# Reviewing a nanobody interface with ribosomal protein bS20

This site on small ribosomal subunit protein bS20 from Holospora poses a problem of mixed chemistry. Two helices and their connecting loop present small hydrophobic side chains among acidic, basic and neutral polar ones. A binder has to cover the nonpolar surface while compensating any charged group that it takes away from water. The binder here is a 113-residue nanobody (VHH). Nothing was measured experimentally, and all structures and binding effects are computational predictions.

Target sequence: MPYHISAKKRLRRDARVRQQNHSNLHRLRTFLKKTRQVLSASSDVVDLNEAQKEVRLTQSIIAKSAAKKIIHPRSAARRISRLMKKLNAIAS

Starting nanobody: DVQLVESGGGLVQPGGSLRLSCAASESIAGINMLAWYRQGPGEQRELVAVIYISGSANYADSVKGRFTISRDNAKNMVYLLMSNLRPEDTAVYYCNRLDQEPWGQGTQVTVSS

The predicted pose of the binder on its target:
């Protein structure tokens, strides 16, 4: 029964965590979308240093999302690997 | 997602100038890359200019020295100043944050003698 003080505290914490996870997932999706667009845009126009900056920011957000259990660590590693492959392709 | 609405297009003679405007639905102050694209008749949409949060910009070779992209974070506006316009600049111009969807309706620029 969630009528104990500990149970009520857990219910409030769980609701707060769920709201934070929803916001974090939207943030991750926004950064992934932007980074895919930067990497698919013409490399003749978008500066390579700015593209690298976007990838580094997205890597950080992916890693933080995995640490917060928004995504699984294997999924984070896979997404980072895919981003690095695409960045290396336009950098060469 | 930020919605971007283009305006300022029109009919202009070769050598003329035109300034396009892009109104953002939300603050652009934290958005690193804001861009103008264009799509000519029967052509694919191409990136013509990008401006970064730092204020620096890059341009396609076809428009370098003639076009200037700028941003006004206080007004949530992105601009494209086009000078010395040529008939080959005729296109629908789009403002975008490098997201694939949604694209705005664009603004038509027609350069004709």
């Amino acid at each position: 029964m969630p009528y104990h003080i500990s149970a009520k505290k857990r219910l409030r914490r769980d609701a707060r965590v769920r709201q934070q996870n929803h916001s974090n997932l939207h943030r991750l999706r926004t950064f992934l979308k932007k980074t895919r667009q930067v990497l698919s845009a013409s490399s003749d126009v978008v500066d390579l240093n700015e593209a690298q900056k976007e990838v580094r920011l997205t890597q950080s957000i992916i890693a933080k999302s995995a640490a917060k259990k928004i995504i699984h660590p294997r999924s984070a590693a896979r997404r980072i690997s895919r981003l690095m492959k695409k960045l290396n392709a336009i950098a060469s | 997602d930020v919605q971007l609405v283009e305006s300022g297009g029109g009919l202009v003679q070769p050598g003329g100038s035109l300034r396009l405007s892009c109104a953002a639905s939300e603050s652009i102050a934290g958005i690193n890359m804001l861009a103008w694209y264009r799509q000519g008749p029967g052509e694919q949409r191409e990136l013509v200019a990008v401006i970064y949060i730092s204020g620096s910009a890059n341009y396609a070779d076809s428009v370098k020295g003639r076009f200037t992209i700028s941003r006004d974070n206080a007004k949530n506006m992105v601009y494209l100043l086009m000078s010395n316009l040529r008939p080959e600049d005729t296109a629908v111009y789009y403002c975008n944050r490098l997201d694939q969807e949604p694209w705005g309706q664009g603004t038509q620029v027609t350069v004709s003698s």

Numbering is sequential along each chain rather than by an antibody scheme. At the start, the nanobody's CDR1 meets target V38, V46 and E50, its CDR2 meets V45, D47 and E50, and its CDR3 meets Q37 and V38. Its framework residue L47 rests on target V45. Each mutant is built from and compared with the baseline, the best design so far.

## Mutant 1

The mutations are N to R at position 32 in CDR1 and L to I at position 98 in CDR3. The asparagine hydrogen-bonds to target E50, and the leucine lies against target V38. Predicted affinity increases greatly, and this mutant becomes the baseline.

The arginine forms salt bridges with target E50 and E54 and touches L57. The isoleucine covers target Q37 as well as V38, and binder Q100 gains contact with target K34. A long, positive side chain plausibly suits glutamates one helical turn apart, although this comparison cannot separate the mutations.

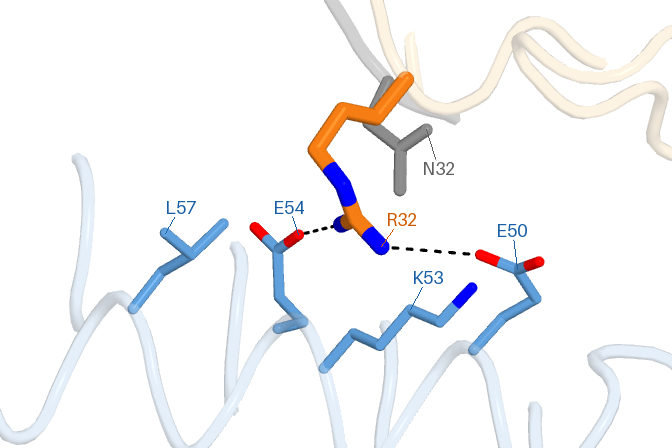
N to R at position 32 beside target E50, K53, E54 and L57, with the old side chain gray, the new one orange and target residues blue. Here and below, any dashes link polar atoms that lie close in one sampled model; the text goes by what most predictions agree on, which may be fewer bonds.

## Mutant 2

D to S at position 99 replaces a CDR3 aspartate that touches and hydrogen-bonds to target Q37. Predicted binding is essentially unchanged, and the baseline keeps its aspartate.

Serine still touches target Q37 but makes no hydrogen bond, and binder Q100 loses contact with target K34. Neither these interactions nor the negative charge seems to contribute much here.

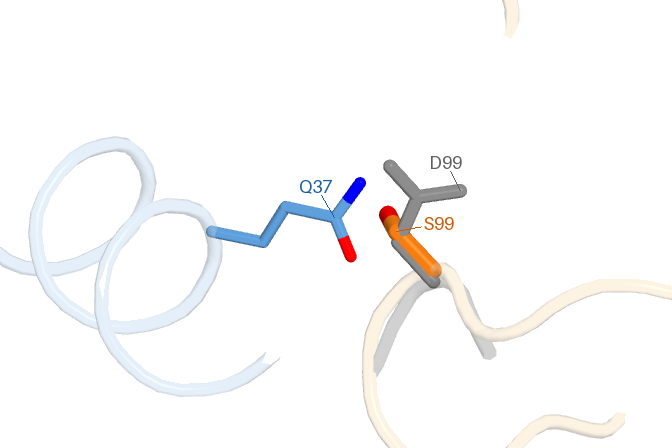
D to S at position 99 beside target Q37.

## Mutant 3

I to L at position 53 in CDR2 accompanies Q to E at position 100 in CDR3. The isoleucine has no persistent target contact, while the glutamine rests against target K34. The mutant is predicted to bind more tightly, and both mutations enter the baseline.

The glutamate forms a salt bridge with target K34, which also gains hydrogen bonds from the backbone of binder R97 and I98. Binder R32 adds a hydrogen bond to the backbone of target E50. Since the leucine also lacks a lasting contact, charge pairing is the likelier explanation, though it is not tested alone.

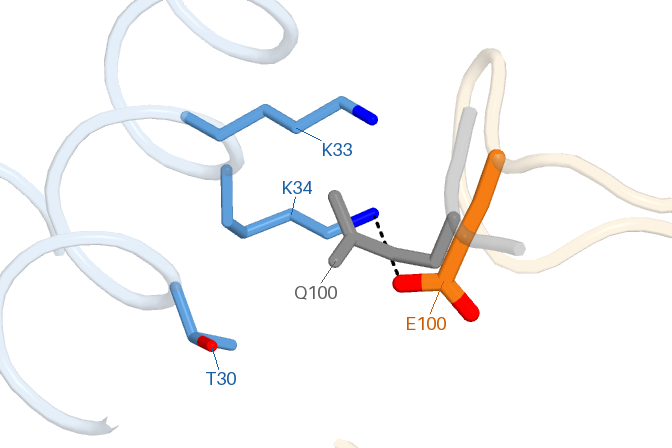
Q to E at position 100 beside target T30, K33 and K34.

## Mutant 4

This mutant combines R to S at position 32 with Y to S at position 52 in CDR2. The arginine pairs with target E50 and E54 and lies along K53 and L57. The tyrosine rests on target D47 and E50 and hydrogen-bonds to the D47 backbone. Predicted binding is sharply reduced, so the baseline stands.

The nanobody cannot be placed reliably on the target, leaving no new contacts to interpret. Serine is probably too short to replace either large side chain.

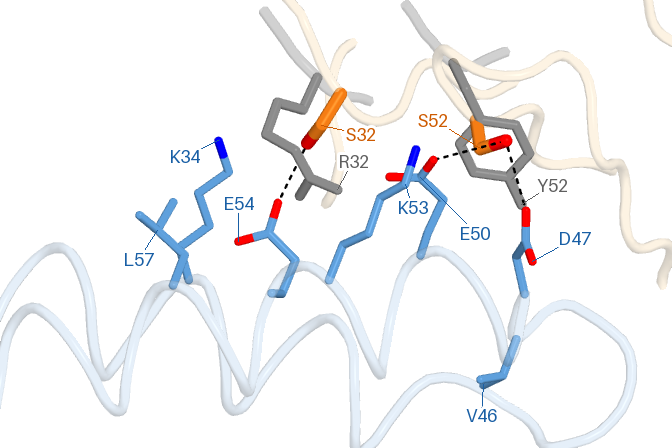
R to S at position 32 and Y to S at position 52, near target D47, E50 and E54.

## Mutant 5

In CDR3, R to K at position 97 comes with D to R at position 99. The original residues hydrogen-bond through their backbones to target K34 and Q37 respectively, and the aspartate also leans on Q37. Predicted affinity decreases steeply, and neither mutation is kept.

No dependable binding geometry emerges. Because serine is tolerated at position 99, added bulk or positive charge near target K34 is a likelier cause than loss of the acid, but the lysine may also contribute.

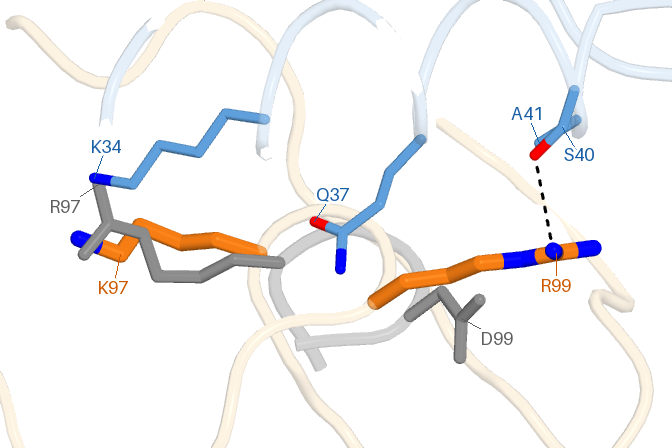
R to K at position 97 and D to R at position 99, near target K34, Q37, S40 and A41.

## Mutant 6

M to V at position 33 in CDR1 is paired with N to Y at position 58 in CDR2. The methionine sits against target V38, V46 and E50, and the asparagine against V45. This mutant is predicted to bind far more weakly and is set aside.

Its placement is uncertain. Valine may fall short of the surface that methionine reaches, or tyrosine may crowd the target loop.

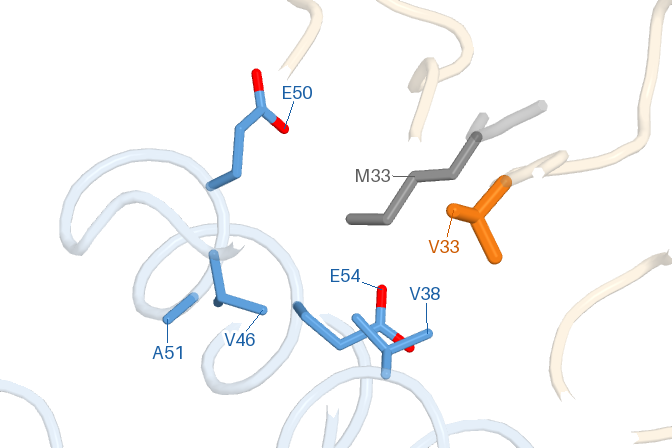
M to V at position 33 among target V38, V46, E50, A51 and E54.

## Mutant 7

The mutations are R to N at position 32 and D to N at position 99. The arginine bridges target E50 and E54, while the aspartate contacts target Q37. There is a large decrease in predicted affinity, and the baseline is retained.

Binder N32 offers only a hydrogen bond to target E50, although N99 gains hydrogen bonds to target S40 and the Q37 backbone. Binder I98 loses its contacts with target K34 and Q37, binder V50 leaves target V46, and binder R97 approaches the similarly charged target K34. The added hydrogen bonds apparently cannot offset the lost salt bridges and other disturbances.

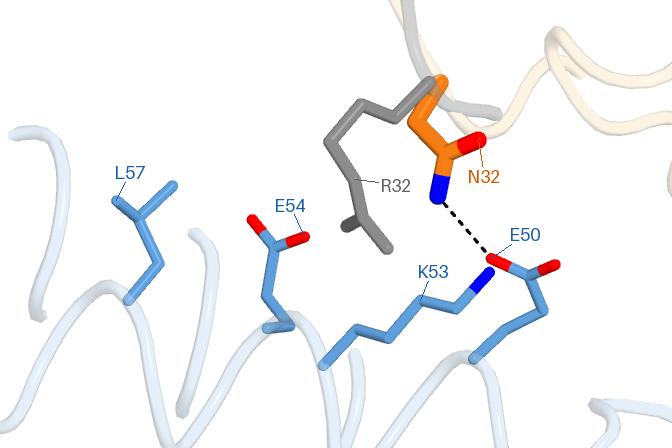
R to N at position 32 beside target E50, K53, E54 and L57.

## Mutant 8

Y to A at position 52 is combined with I to M at position 98. The tyrosine covers target D47 and E50, while the isoleucine touches target Q37 and V38 and bonds through its backbone to K34. Predicted binding is greatly reduced, and both mutations are dropped.

The modelled complex is too uncertain to assign contacts. Alanine removes the ring and hydroxyl, and methionine trades a branched side chain for a flexible one, so either could be responsible.

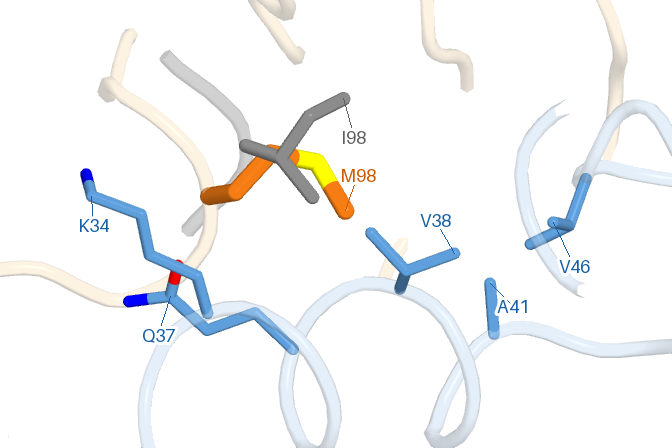
I to M at position 98 near target K34, Q37 and V38.

## Mutant 9

Here N to H at position 58 accompanies I to V at position 98. The asparagine touches target V45, and the isoleucine side chain meets target Q37 and V38. The nanobody is predicted to bind much more weakly, leaving the baseline in place.

No reliable arrangement is found to explain the loss. The smaller valine might loosen the packing, or the histidine ring might fit poorly against the loop.

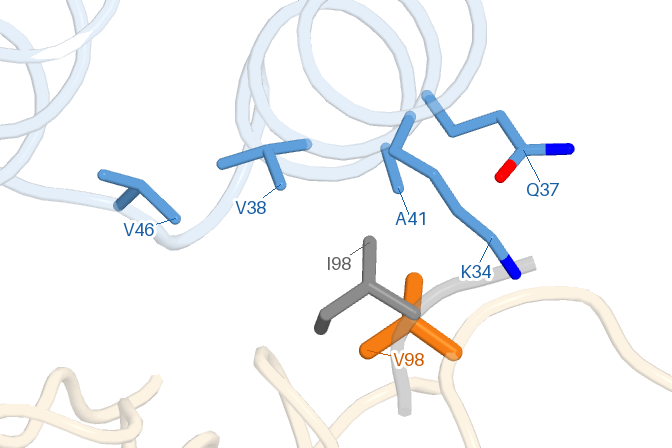
I to V at position 98 near target K34, Q37 and V38.

## Mutant 10

R to K at position 97 and D to E at position 99 alter residues whose backbones bond to target K34 and Q37, respectively. Predicted affinity decreases greatly, and neither is carried forward.

The lysine has no lasting target contact, the glutamate only grazes target Q37, and binder I98 loses its backbone bond to target K34. Both charges are preserved, which suggests that side-chain shape at one or both positions helps hold CDR3 against the helix.

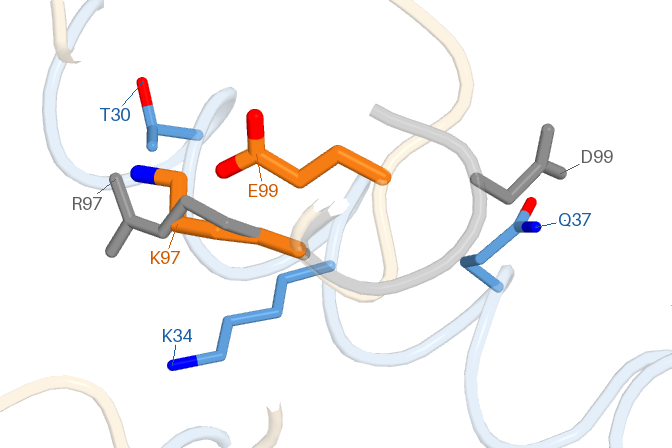
R to K at position 97 and D to E at position 99 near target T30, K34 and Q37, with the old binder laid onto the new pose.

## Mutant 11

This mutant carries N to D at position 58 and E to H at position 100. The asparagine rests on target V45, and the glutamate pairs with target K34. Predicted binding is strongly reduced, so the baseline stays.

The binding geometry is unresolved. Aspartate could be repelled by target D47, while histidine cannot supply a negative partner for K34.

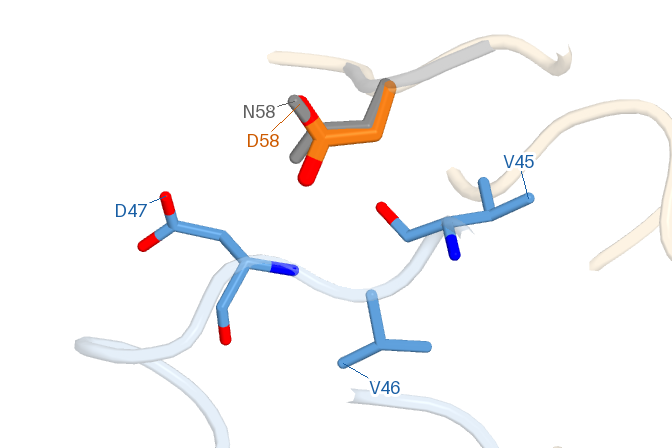
N to D at position 58 near target V45, V46 and D47, with the mutant laid onto the baseline's pose.

## Mutant 12

Y to H at position 52 changes only the tyrosine that lies on target D47 and E50 and bonds to the D47 backbone. A large decrease in predicted affinity follows, and tyrosine is retained.

There is no trustworthy pose to inspect. Histidine is aromatic and can hydrogen-bond, so those properties alone seem insufficient without tyrosine's size and reach.

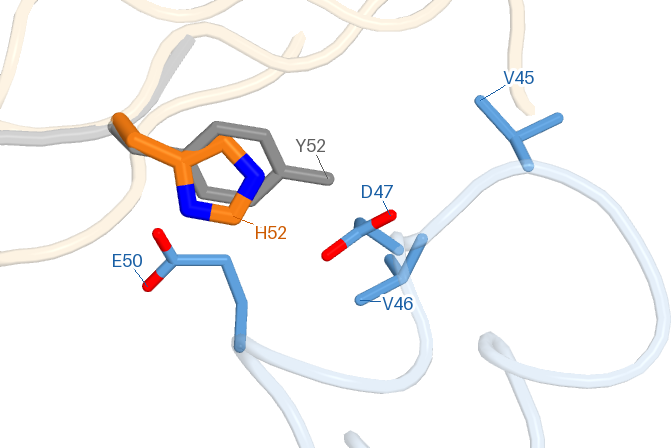
Y to H at position 52 near target V45, V46, D47 and E50, with the mutant laid onto the baseline's pose.

## Mutant 13

Y to R at position 52 replaces the same ring over target D47 and E50. The mutant is predicted to bind far more weakly and is not kept.

It too lacks a well-defined placement. Although the neighboring target residues are acidic, a flexible positive side chain apparently cannot stand in for the tyrosine's flat packing surface.

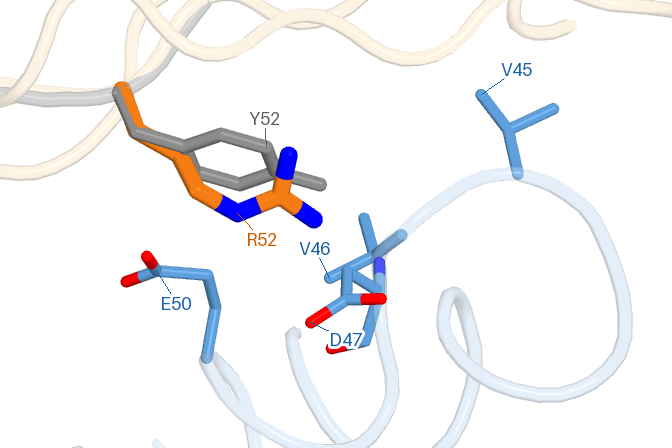
Y to R at position 52 near target V45, V46, D47 and E50, with the mutant laid onto the baseline's pose.

## Mutant 14

R to N at position 32 is now the sole mutation. The arginine pairs with target E50 and E54, bonds to the E50 backbone and touches K53 and L57. Predicted affinity decreases sharply, and arginine stays in the baseline.

Asparagine makes only a hydrogen bond to target E50. This isolates the value of arginine, probably through its charge and reach, and suggests that it contributes substantially to the gain in mutant 1.

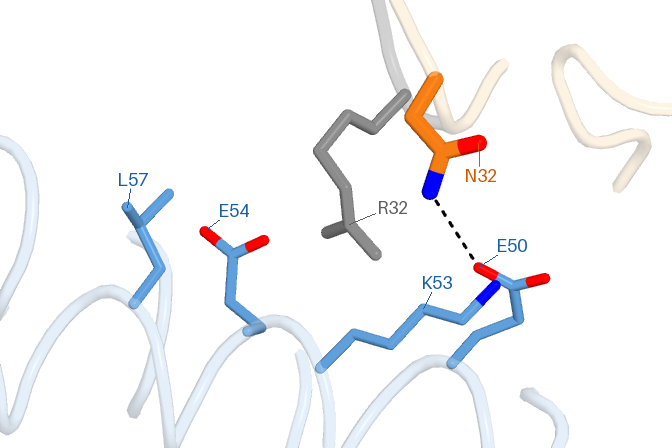
R to N at position 32 beside target E50, K53, E54 and L57.

## Mutant 15

R to N at position 32 is joined by E to Y at position 100. The arginine forms salt bridges with target E50 and E54, and the glutamate with target K34. Predicted binding is greatly reduced, and the baseline holds.

No credible pose results. Lost charge pairing on both helices is a plausible cause, but the asparagine alone is already costly, so the tyrosine's effect is unknown.

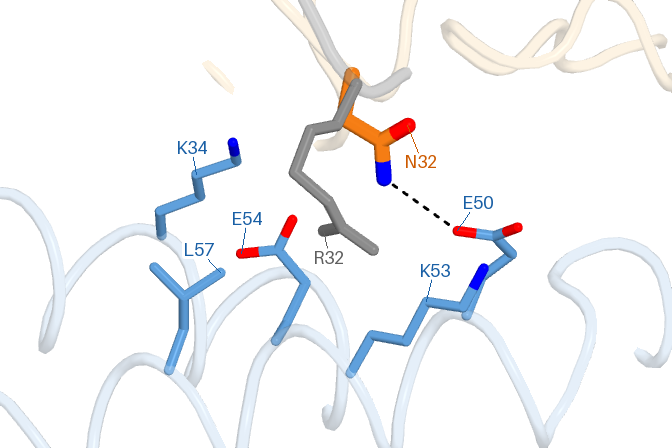
R to N at position 32 with target K34, E50, K53, E54 and L57.

## Mutant 16

Y to S at position 52, on its own, replaces the residue covering target D47 and E50. This mutant is predicted to bind much more weakly and is discarded.

Its contacts cannot be assigned with confidence. The mutation is damaging even without its partner from mutant 4, presumably because a hydroxyl on a short side chain reproduces neither tyrosine's reach nor its packing.

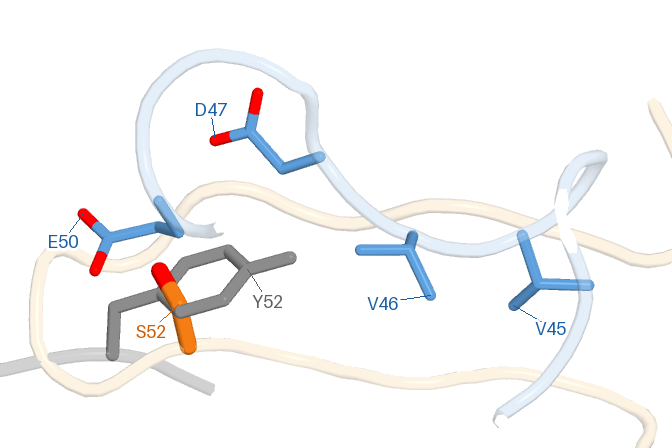
Y to S at position 52 near target V45, V46, D47 and E50.

## Mutant 17

M to F at position 33 replaces the methionine lying against target V38, V46 and E50. Predicted binding is improved, making this the new baseline.

The pose shifts, and phenylalanine settles against target K34, V38 and E54. Binder R32 gives up its bonds to target E50 but keeps the E54 salt bridge, now touching target F31 and hydrogen-bonding to the F31 backbone and to T35. Binder V50 loses contact with target V46. The rigid ring probably fits well between the helices, though the rearranged contacts may share in the gain.

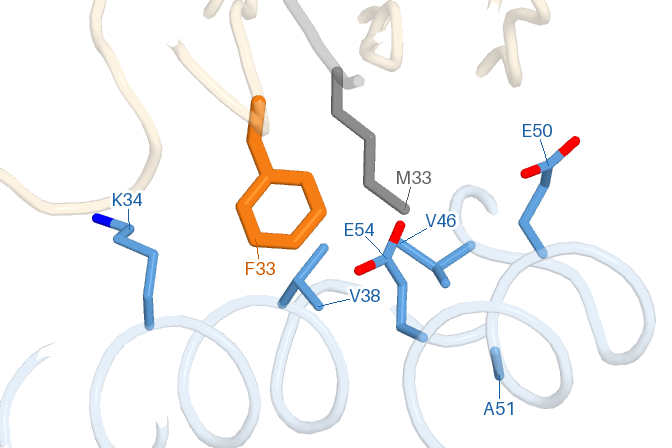
M to F at position 33 among target K34, V38, V46, E50, A51 and E54.

## Mutant 18

The mutations are R to N at position 32 and I to L at position 98. In this baseline, the arginine engages target F31, T35 and E54, while the isoleucine touches target Q37 and bonds through its backbone to K34. Predicted affinity decreases greatly, and neither mutation is adopted.

The complex no longer has a reliable geometry. The pair introduced in mutant 1 appears to remain important in the shifted pose, although their separate shares are unresolved.

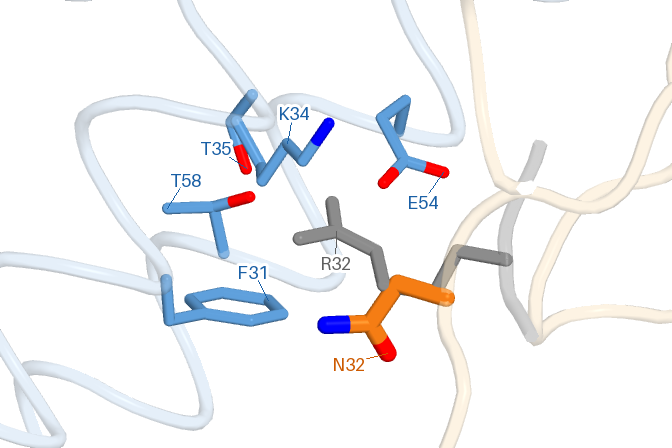
R to N at position 32 near target F31, K34, T35, E54 and T58.

## What this target asks of a binder

Mutant 17 is the best design overall and is predicted to bind far more tightly than the starting nanobody. Its modelled interface is well defined, and it differs from the start by carrying R32, F33, L53, I98 and E100.

Final nanobody: DVQLVESGGGLVQPGGSLRLSCAASESIAGIRFLAWYRQGPGEQRELVAVIYLSGSANYADSVKGRFTISRDNAKNMVYLLMSNLRPEDTAVYYCNRIDEEPWGQGTQVTVSS

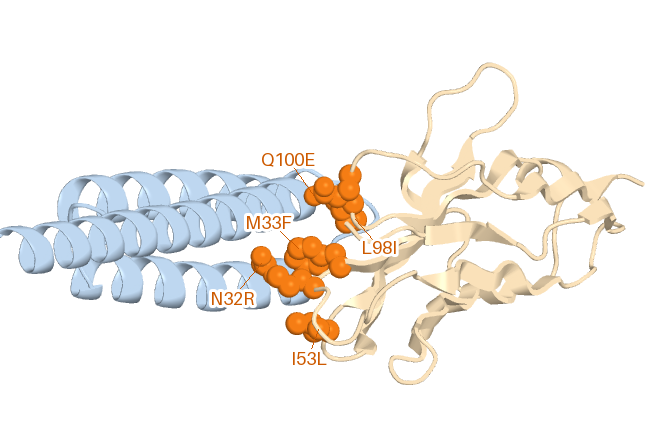
The whole final complex, with the target pale blue, the binder pale orange and side chains that differ from the start as orange spheres.

The predictions favor aromatic packing flanked by complementary charges. Single mutations give the firmest support to three binder positions: a long, positive arginine at 32 reaching target E54, a phenylalanine at 33 against target K34, V38 and E54, and a tyrosine at 52, which rests on target E50 in the final pose.

Paired mutations give more tentative support to an acid at position 100 opposite target K34, and to R97 and I98, whose backbones bond to that lysine. They also favor a small, neutral asparagine at 58, which in the final design touches target V45 and V46 and hydrogen-bonds to D47. Position 53 makes no steady contact, and position 99 tolerates serine in an earlier baseline.

The predictions argue against shortening and neutralizing position 32, or replacing the tyrosine at 52 with a smaller or positively charged residue. Even charge-preserving changes in CDR3 deserve caution, since its modelled backbone hydrogen bonds can be lost when only side chains are changed.